Client: How can a nanobody grip a site on dynein light chain Tctex-type 1 that combines a partly greasy, partly charged helix, a strand and an N-terminal loop?

The target is: MTGMEEYHNGNEGSFNSEEADNIVKECIENVVGGDDYSQSQVNKWTASIVERCLTQLVKQGKPYKYIVTCAVMQKTGAGLHTANSCYWDTAMDGSCTVRWENRTMYCVVSVFAVAIA

The starting binder is: ELQLVESGGGLVQAGGSLTVSCAASGFTGKILQMGWSRQAPGKERELVAAIDDDGDTNYADTVKGRFTISRDNAKNTLYLQMNSLKPEDTAMYYCAAIAISRGGGIASTEHYWGQGTQVTVSG

Computed backbone of the complex, before any changes:
């Protein structure tokens, strides 16, 4: 399945957040890898991460529309807290949030999958 | 806005071949996937074939070995070569695309459809 089908025939299973988490973590690492925070790179990184995530999620072939957000924050001693709230179909729709960090920065990526049907 | 325009549909005898085309225009962003779906009267729309931006293809079981999807990146045109056509292949064939939409620090997938081209297989 390619993700172009409408979701109408019991091809259900809830959104698999574990698969999505793994995809997102790999996308983050492929883009920023072992680099330290760089203000000159951060816009490029956030754009690349969201694009890679969408590319890989669509390849799963599931009948979802996806929304991806990415935030990168330099570690300065301040905390970063995020929350999401959705009004949708809890049986069919799903989300995951990956909180990744290295020595110099945080990277938080959220995926929202909205079932097409 | 991404525009998809199909062409090449028509009437073909069973066992024959036909190529349908889809021209994509009006978009400067990234297209992640393109494909063909079909809908016969009284039936649900079904995926026929899809091709990813890296060239990986996927086919419905009912068309494997008979249909070939391809993309000409220079012309920004998607093709479906249909061989060994059967009356059961009669349907409206729709071009579809999944593209990235960006705004306000958010990226999402957007789904686009063409108006369709009719393929009728007689005999």
């Amino acid at each position: 399945m390619t993700g172009m089908e409408e979701y109408h025939n019991g091809n259900e299973g809830s959104f698999n957040s574990e698969e999505a988490d793994n995809i997102v973590k790999e996308c983050i690492e492929n883009v920023v890898g072992g680099d330290d925070y760089s203000q000159s790179q951060v816009n490029k990184w956030t754009a690349s991460i969201v694009e890679r995530c969408l590319t890989q999620l669509v390849k799963q072939g599931k009948p979802y529309k996806y929304i991806v957000t990415c935030a990168v924050m330099q570690k300065t001693g301040a905390g970063l807290h995020t929350a999401n709230s959705c009004y949708w179909d809890t049986a069919m729709d799903g989300s995951c949030t990956v909180r990744w960090e290295n020595r110099t920065m945080y990277c938080v990526v959220s995926v929202f999958a909205v079932a097409i049907a | 806005e991404l525009q998809l325009v199909e062409s090449g549909g028509g009437l073909v005898q069973a066992g024959g071949s036909l190529t349908v085309s889809c021209a994509a225009s009006g978009f400067t962003g990234k297209i992640l996937q393109m494909g063909w779906s079909r809908q016969a009267p009284g039936k649900e729309r079904e995926l026929v074939a899809a091709i990813d931006d890296d060239g990986d293809t996927n086919y419905a079981d009912t068309v494997k070995g008979r249909f070939t999807i391809s993309r000409d990146n220079a012309k920004n045109t998607l093709y479906l070569q249909m061989n060994s056509l059967k009356p059961e292949d009669t349907a409206m064939y729709y071009c579809a695309a999944i593209a990235i939409s960006r705004g306000g620090g958010i990226a999402s997938t957007e789904h686009y459809w063409g108006q369709g081209t009719q393929v009728t297989v007689s005999g």

Consultant: It has to reconcile nonpolar packing with charge pairing and hydrogen bonding. Every structure and outcome here is computed, with no experimental confirmation. Numbering is sequential along each chain, and each step changes the best design so far.

Client: Would aspartate in place of Gly35, with threonine in place of Asn58, leave binding unaffected?

Consultant: No, predicted binding drops sharply, with no reliable placement. Gly35 grazes target Met4 and Asn58 rests on target Thr2. Aspartate may crowd a tight spot, but neither change is isolated.

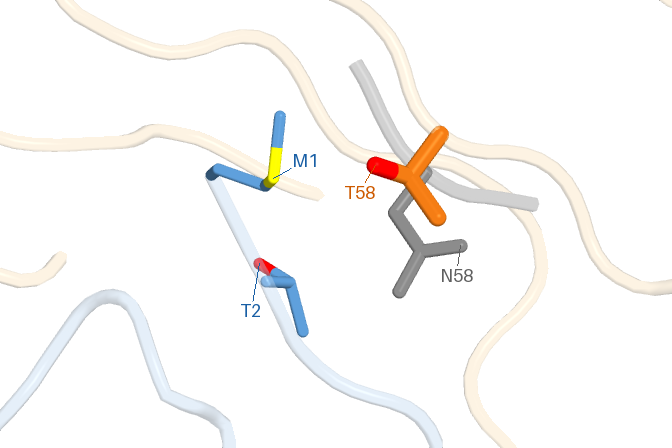
Threonine in place of Asn58 near target Met1 and Thr2, with the old side chain gray, the new orange and the target blue. These views use one predicted model apiece and draw its polar contacts as dashes; the text counts only contacts that most of the models share.

Client: Is binding enhanced by leucine in place of Ile98?

Consultant: No, it is predicted to be greatly diminished. In CDR3, Ile98 nestles against target Gly3, Met4 and Val58, whereas leucine yields no convincing complex. Both are greasy, so branching probably matters.

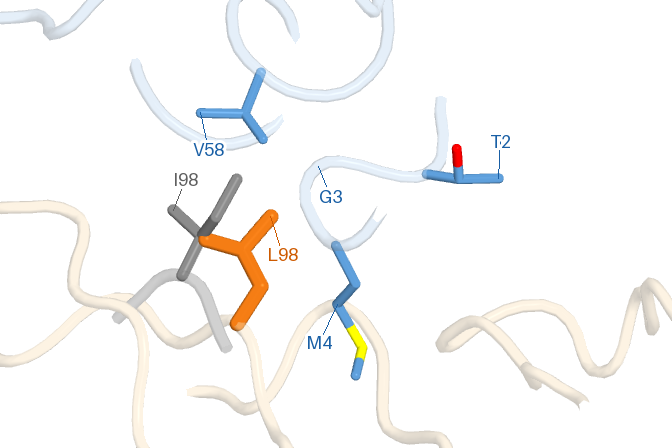
Leucine in place of Ile98, near target Met4 and Val58.

Client: Does binding rise with phenylalanine in place of Arg102?

Consultant: No, it stays about flat in the prediction, so arginine remains. A salt bridge to target Glu51 gives way to a glancing touch on target Val50, suggesting that the bridge is dispensable.

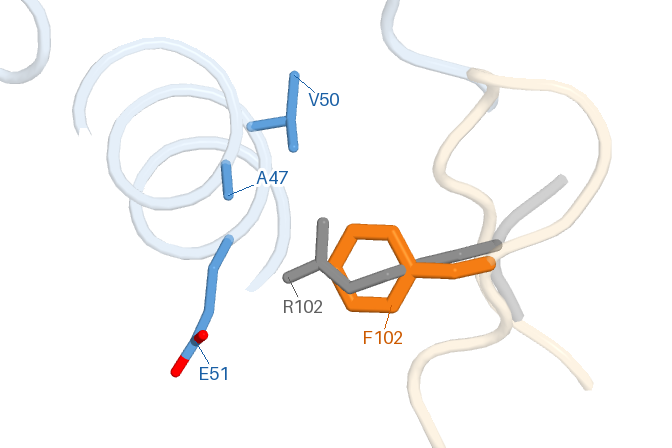
Phenylalanine in place of Arg102, near target Val50 and Glu51.

Client: Rank tyrosine in place of Asp52, leucine in place of Ile100 and tyrosine in place of Ser108, together, against the best design so far.

Consultant: The variant is predicted to be stronger and carries forward. Tyr52 lies against target Lys59, which aspartate hardly reaches. Leu100 still meets target Glu51 and Leu54, and Tyr108 target Ile67. The binder shifts, its Asp56 gaining a salt bridge to target Lys59 as its Glu110 loses one to target Lys65. No single change can take the credit.

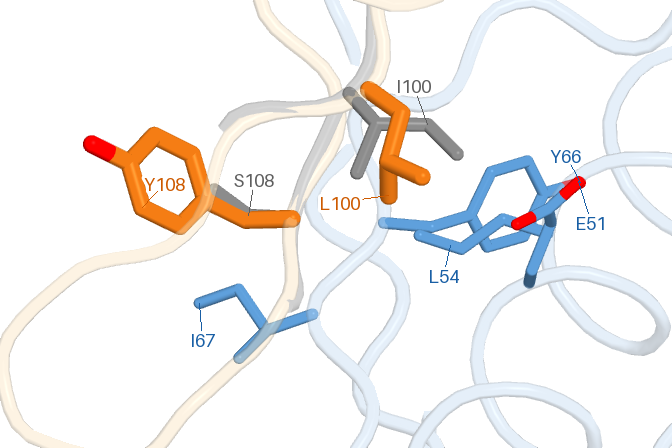
Leucine in place of Ile100 and tyrosine in place of Ser108, near target Leu54 and Ile67.

Client: Would asparagine in place of Leu100, with tryptophan in place of Ile106, leave binding unaffected?

Consultant: No, modelled binding drops steeply. The binder moves, position 100 keeping target Leu54 but losing Glu51, and 106 keeping target Ile67 but losing Thr69. Polarity at one or bulk at the other may spoil the packing.

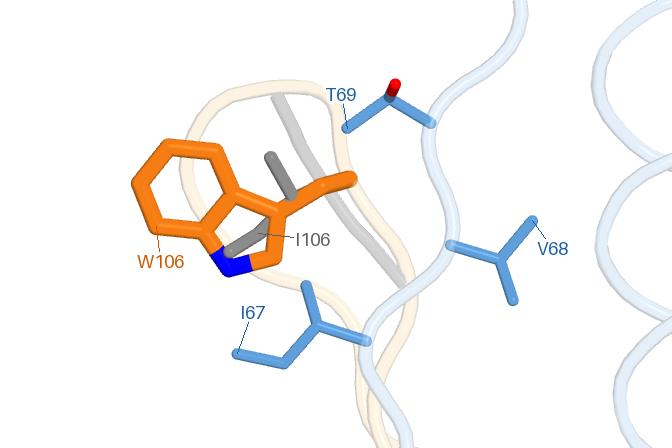
Tryptophan in place of Ile106, near target Ile67 and Thr69.

Client: Does tyrosine in place of Asp54 enhance binding?

Consultant: No, expected binding is diminished. This CDR2 aspartate forms a salt bridge with target Lys59, while tyrosine only brushes it and Thr55. The lost charge pair is the likely cost.

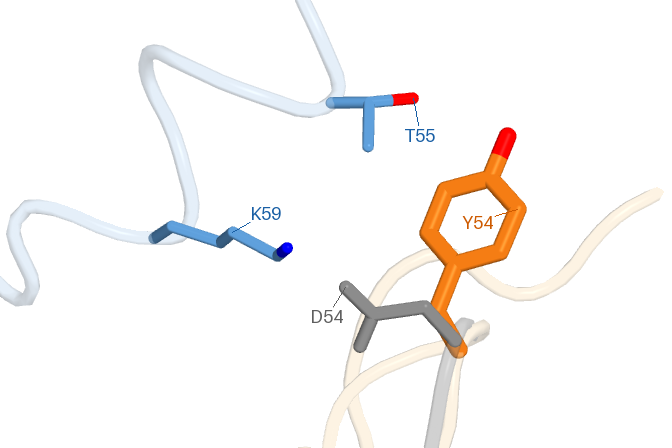
Tyrosine in place of Asp54, near target Thr55 and Lys59.

Client: Determine whether binding rises with glutamate in place of Asp56 and valine in place of Thr109.

Consultant: No, computed binding falls heavily, and placement becomes uncertain. Asp56 pairs with target Lys59, and Thr109 bonds to target Tyr66's backbone through both backbone and hydroxyl. Valine lacks that hydroxyl, though the longer acid could also hurt.

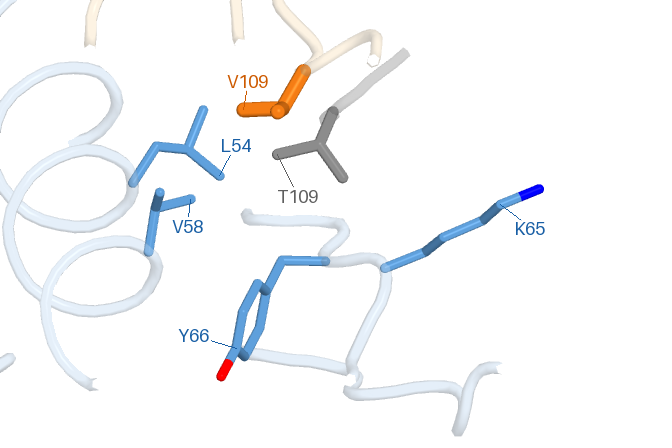
Valine in place of Thr109, near target Lys65 and Tyr66.

Client: Which is predicted to bind more strongly, the best design so far or one with tryptophan in place of Asp54, tyrosine in place of Leu100 and glutamine in place of His111?

Consultant: The existing design, by a wide predicted margin. The variant has no dependable fit. It removes an acid facing target Lys59, may crowd target Leu54 and alters a contact with target Lys65.

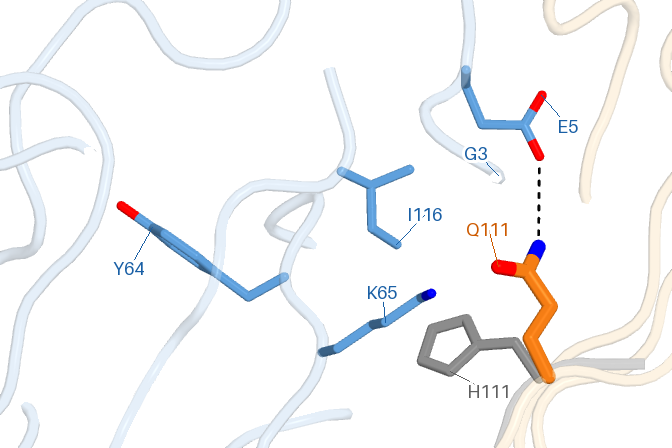
Glutamine in place of His111, near target Lys65 and Ile116.

Client: Is it true that phenylalanine in place of Tyr52, with glutamate in place of Asp54, leaves binding unaffected?

Consultant: Yes, essentially, in the prediction, and neither is kept. The ring and the acid both still engage target Lys59, apparently preserving the useful chemistry.

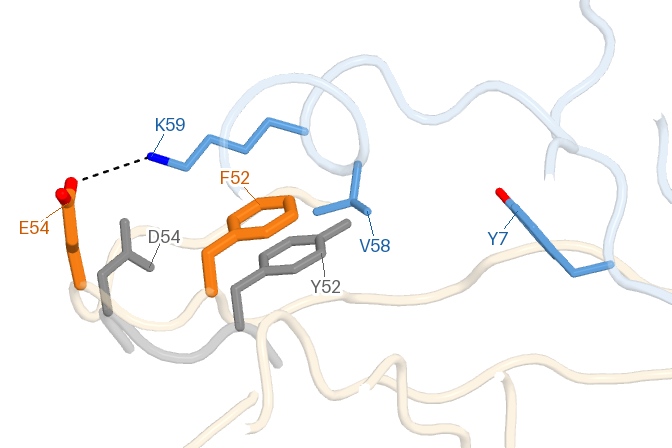
Phenylalanine in place of Tyr52 and glutamate in place of Asp54, near target Lys59.

Client: Is binding enhanced by arginine in place of His111?

Consultant: No, modelled binding is diminished. Histidine leans on target Lys65, while arginine merely skims target Glu5 and Ile116 and the binder shifts. Repulsion from the lysine may contribute.

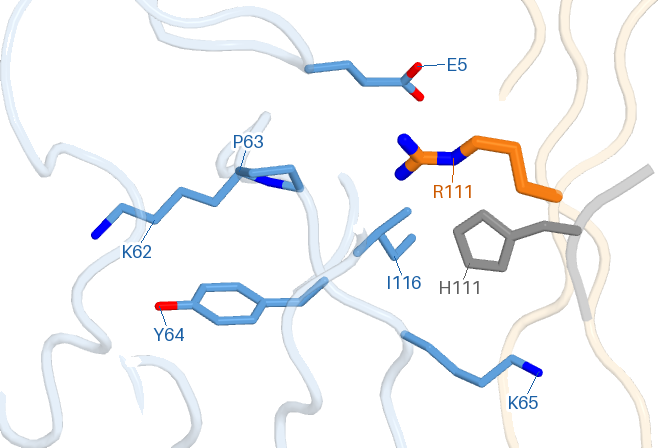
Arginine in place of His111, near target Glu5, Lys65 and Ile116.

Client: Does binding rise with lysine in place of Gln33?

Consultant: Yes, it is predicted to rise, and lysine is kept. In CDR1, glutamine now scarcely reaches target Val58. Lysine packs against target Val58 and Met4 and hydrogen-bonds to the latter's backbone. Framework Ser37, Arg45 and Leu47 also engage target Gly3, plausibly securing that loop.

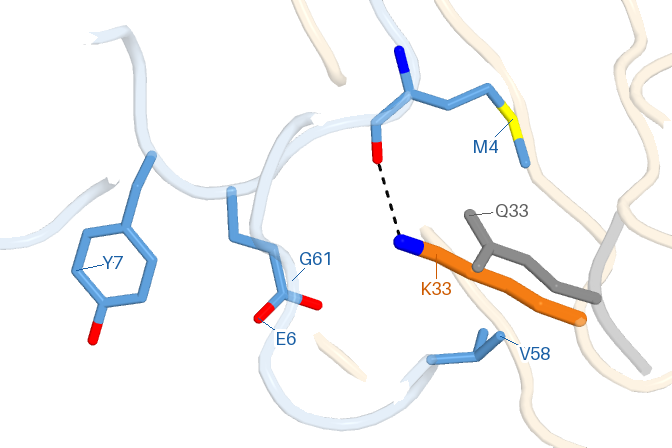
Lysine in place of Gln33, near target Met4 and Val58.

Client: How does a variant with aspartate in place of Asn58, glutamate in place of Ile98 and aspartate in place of Tyr108 rank?

Consultant: The best design so far is predicted to bind far more strongly, and the variant finds no credible docking. Asn58 hydrogen-bonds to target Glu6, which could repel an acid. The other charges replace packing against greasy target Met4, Val58 and Ile67.

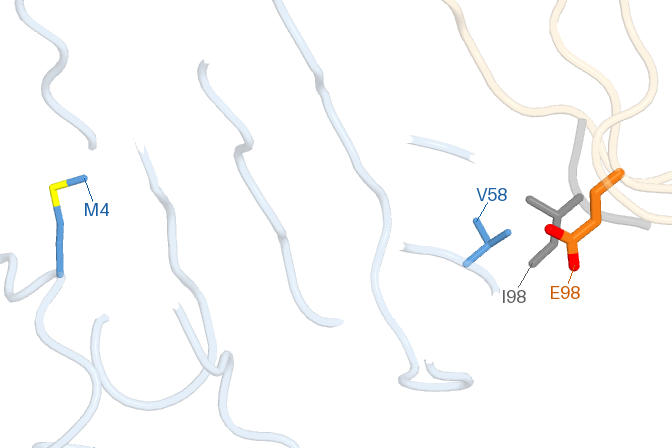
Glutamate in place of Ile98, near target Met4 and Val58.

Client: Would asparagine in place of both Asp56 and Ile106, with proline in place of Ala107, leave binding unaffected?

Consultant: No, expected binding plunges, with no trustworthy arrangement. Proline lacks the amide hydrogen for backbone pairing, which Ala107 does with target Val68. The asparagines also remove charge near target Lys59 and nonpolar surface near target Ile67, so blame is uncertain.

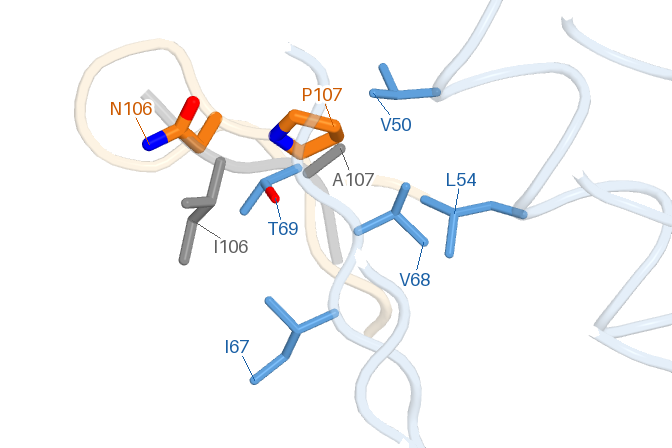
Proline in place of Ala107 and asparagine in place of Ile106, overlaid on the earlier design's pose near target Ile67 and Val68.

Client: Is binding enhanced by glycine in place of Arg102 with threonine in place of Ile106?

Consultant: Yes, computed binding is enhanced, and both carry forward. Glycine gives up contacts with target Ala47 and Glu51, and threonine keeps only target Thr69. However, binder Gly105 gains a backbone hydrogen bond with target Cys70. Perhaps a more pliable loop extends the strand pairing.

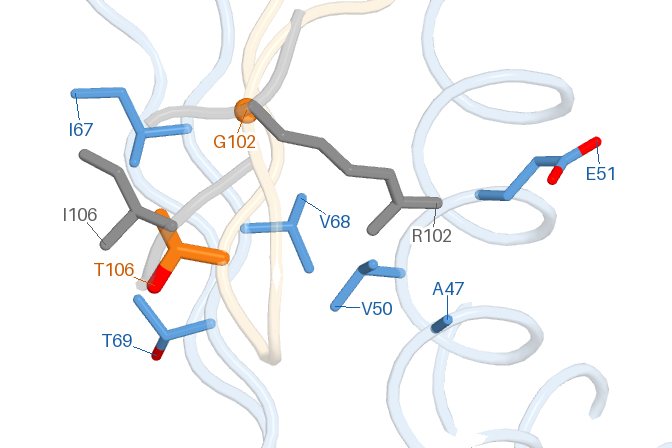
Glycine in place of Arg102 and threonine in place of Ile106, near target Glu51 and Thr69.

Client: Determine whether binding rises with leucine in place of Ala96 and lysine in place of Leu100.

Consultant: No, predicted binding falls. Lys100 retains target Glu51 and Leu54, but the binder shifts, and its positions 96 and 33 lose target Met4. Leucine may be too large there.

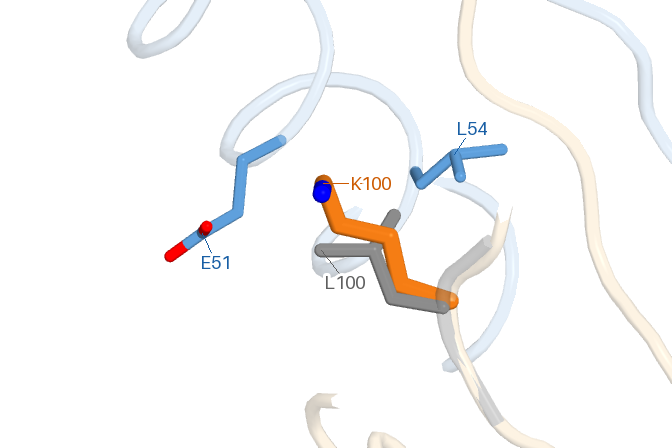
Lysine in place of Leu100, near target Glu51 and Leu54.

Client: Rank glutamate in place of Asp54, lysine in place of Leu100 and aspartate in place of Gly105, together, against the best design so far.

Consultant: The existing design is modelled as much stronger. These positions keep their contacts with target Lys59, Glu51, Leu54 and Cys70, so contacts don't explain the loss. Burying lysine or losing glycine's flexibility might.

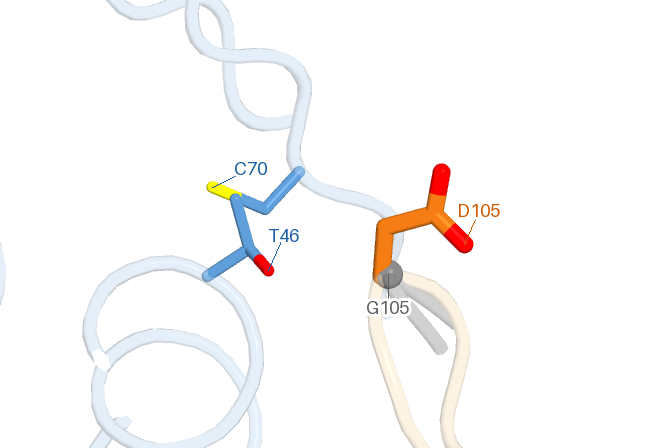
Aspartate in place of Gly105, near target Thr46 and Cys70.

Client: Would glutamate in place of Tyr52, isoleucine in place of Tyr108 and phenylalanine in place of Thr109 leave binding unaffected?

Consultant: No, predicted binding drops greatly, leaving no well-defined complex. Tyr52 contacts target Glu6, Val58 and Lys59, Tyr108 covers target Ile67, and Thr109's hydroxyl bonds to target Tyr66. Any of these could matter.

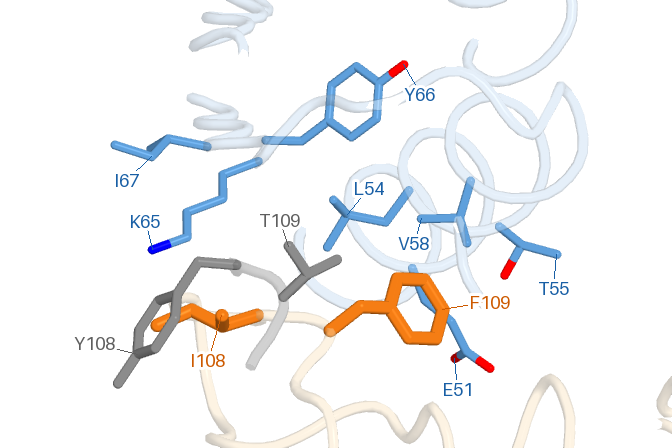
Isoleucine in place of Tyr108 and phenylalanine in place of Thr109, near target Tyr66 and Ile67.

Client: Which design comes out best?

Consultant: The one with Lys33, Tyr52, Leu100, Gly102, Thr106 and Tyr108, predicted to bind far better than the start, through a confidently modelled interface.

Its sequence is: ELQLVESGGGLVQAGGSLTVSCAASGFTGKILKMGWSRQAPGKERELVAAIYDDGDTNYADTVKGRFTISRDNAKNTLYLQMNSLKPEDTAMYYCAAIALSGGGGTAYTEHYWGQGTQVTVSG

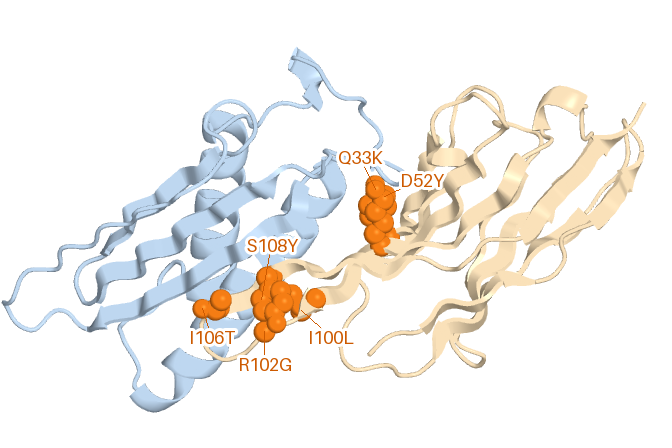
The final complex, with the target pale blue, the binder pale orange and side chains that differ from the start as orange spheres.

Client: What does this target want from a binder?

Consultant: The predictions favor a CDR3 whose Gly105, Ala107 and Thr109 pair backbone to backbone with target Cys70, Val68 and Tyr66. Around target Met4 and Val58, they favor binder Ile98, Lys33 and probably a small residue at 96. Target Lys59 suits an aromatic ring at binder position 52 and acids at 54 and 56, while target Leu54 suits an aliphatic side chain at 100.

Single changes argue against Leu98, Tyr54 and Arg111 in the binder. Less certainly, combined changes argue against proline at 107, losing the hydroxyl at 109, and polar or aromatic residues at 100.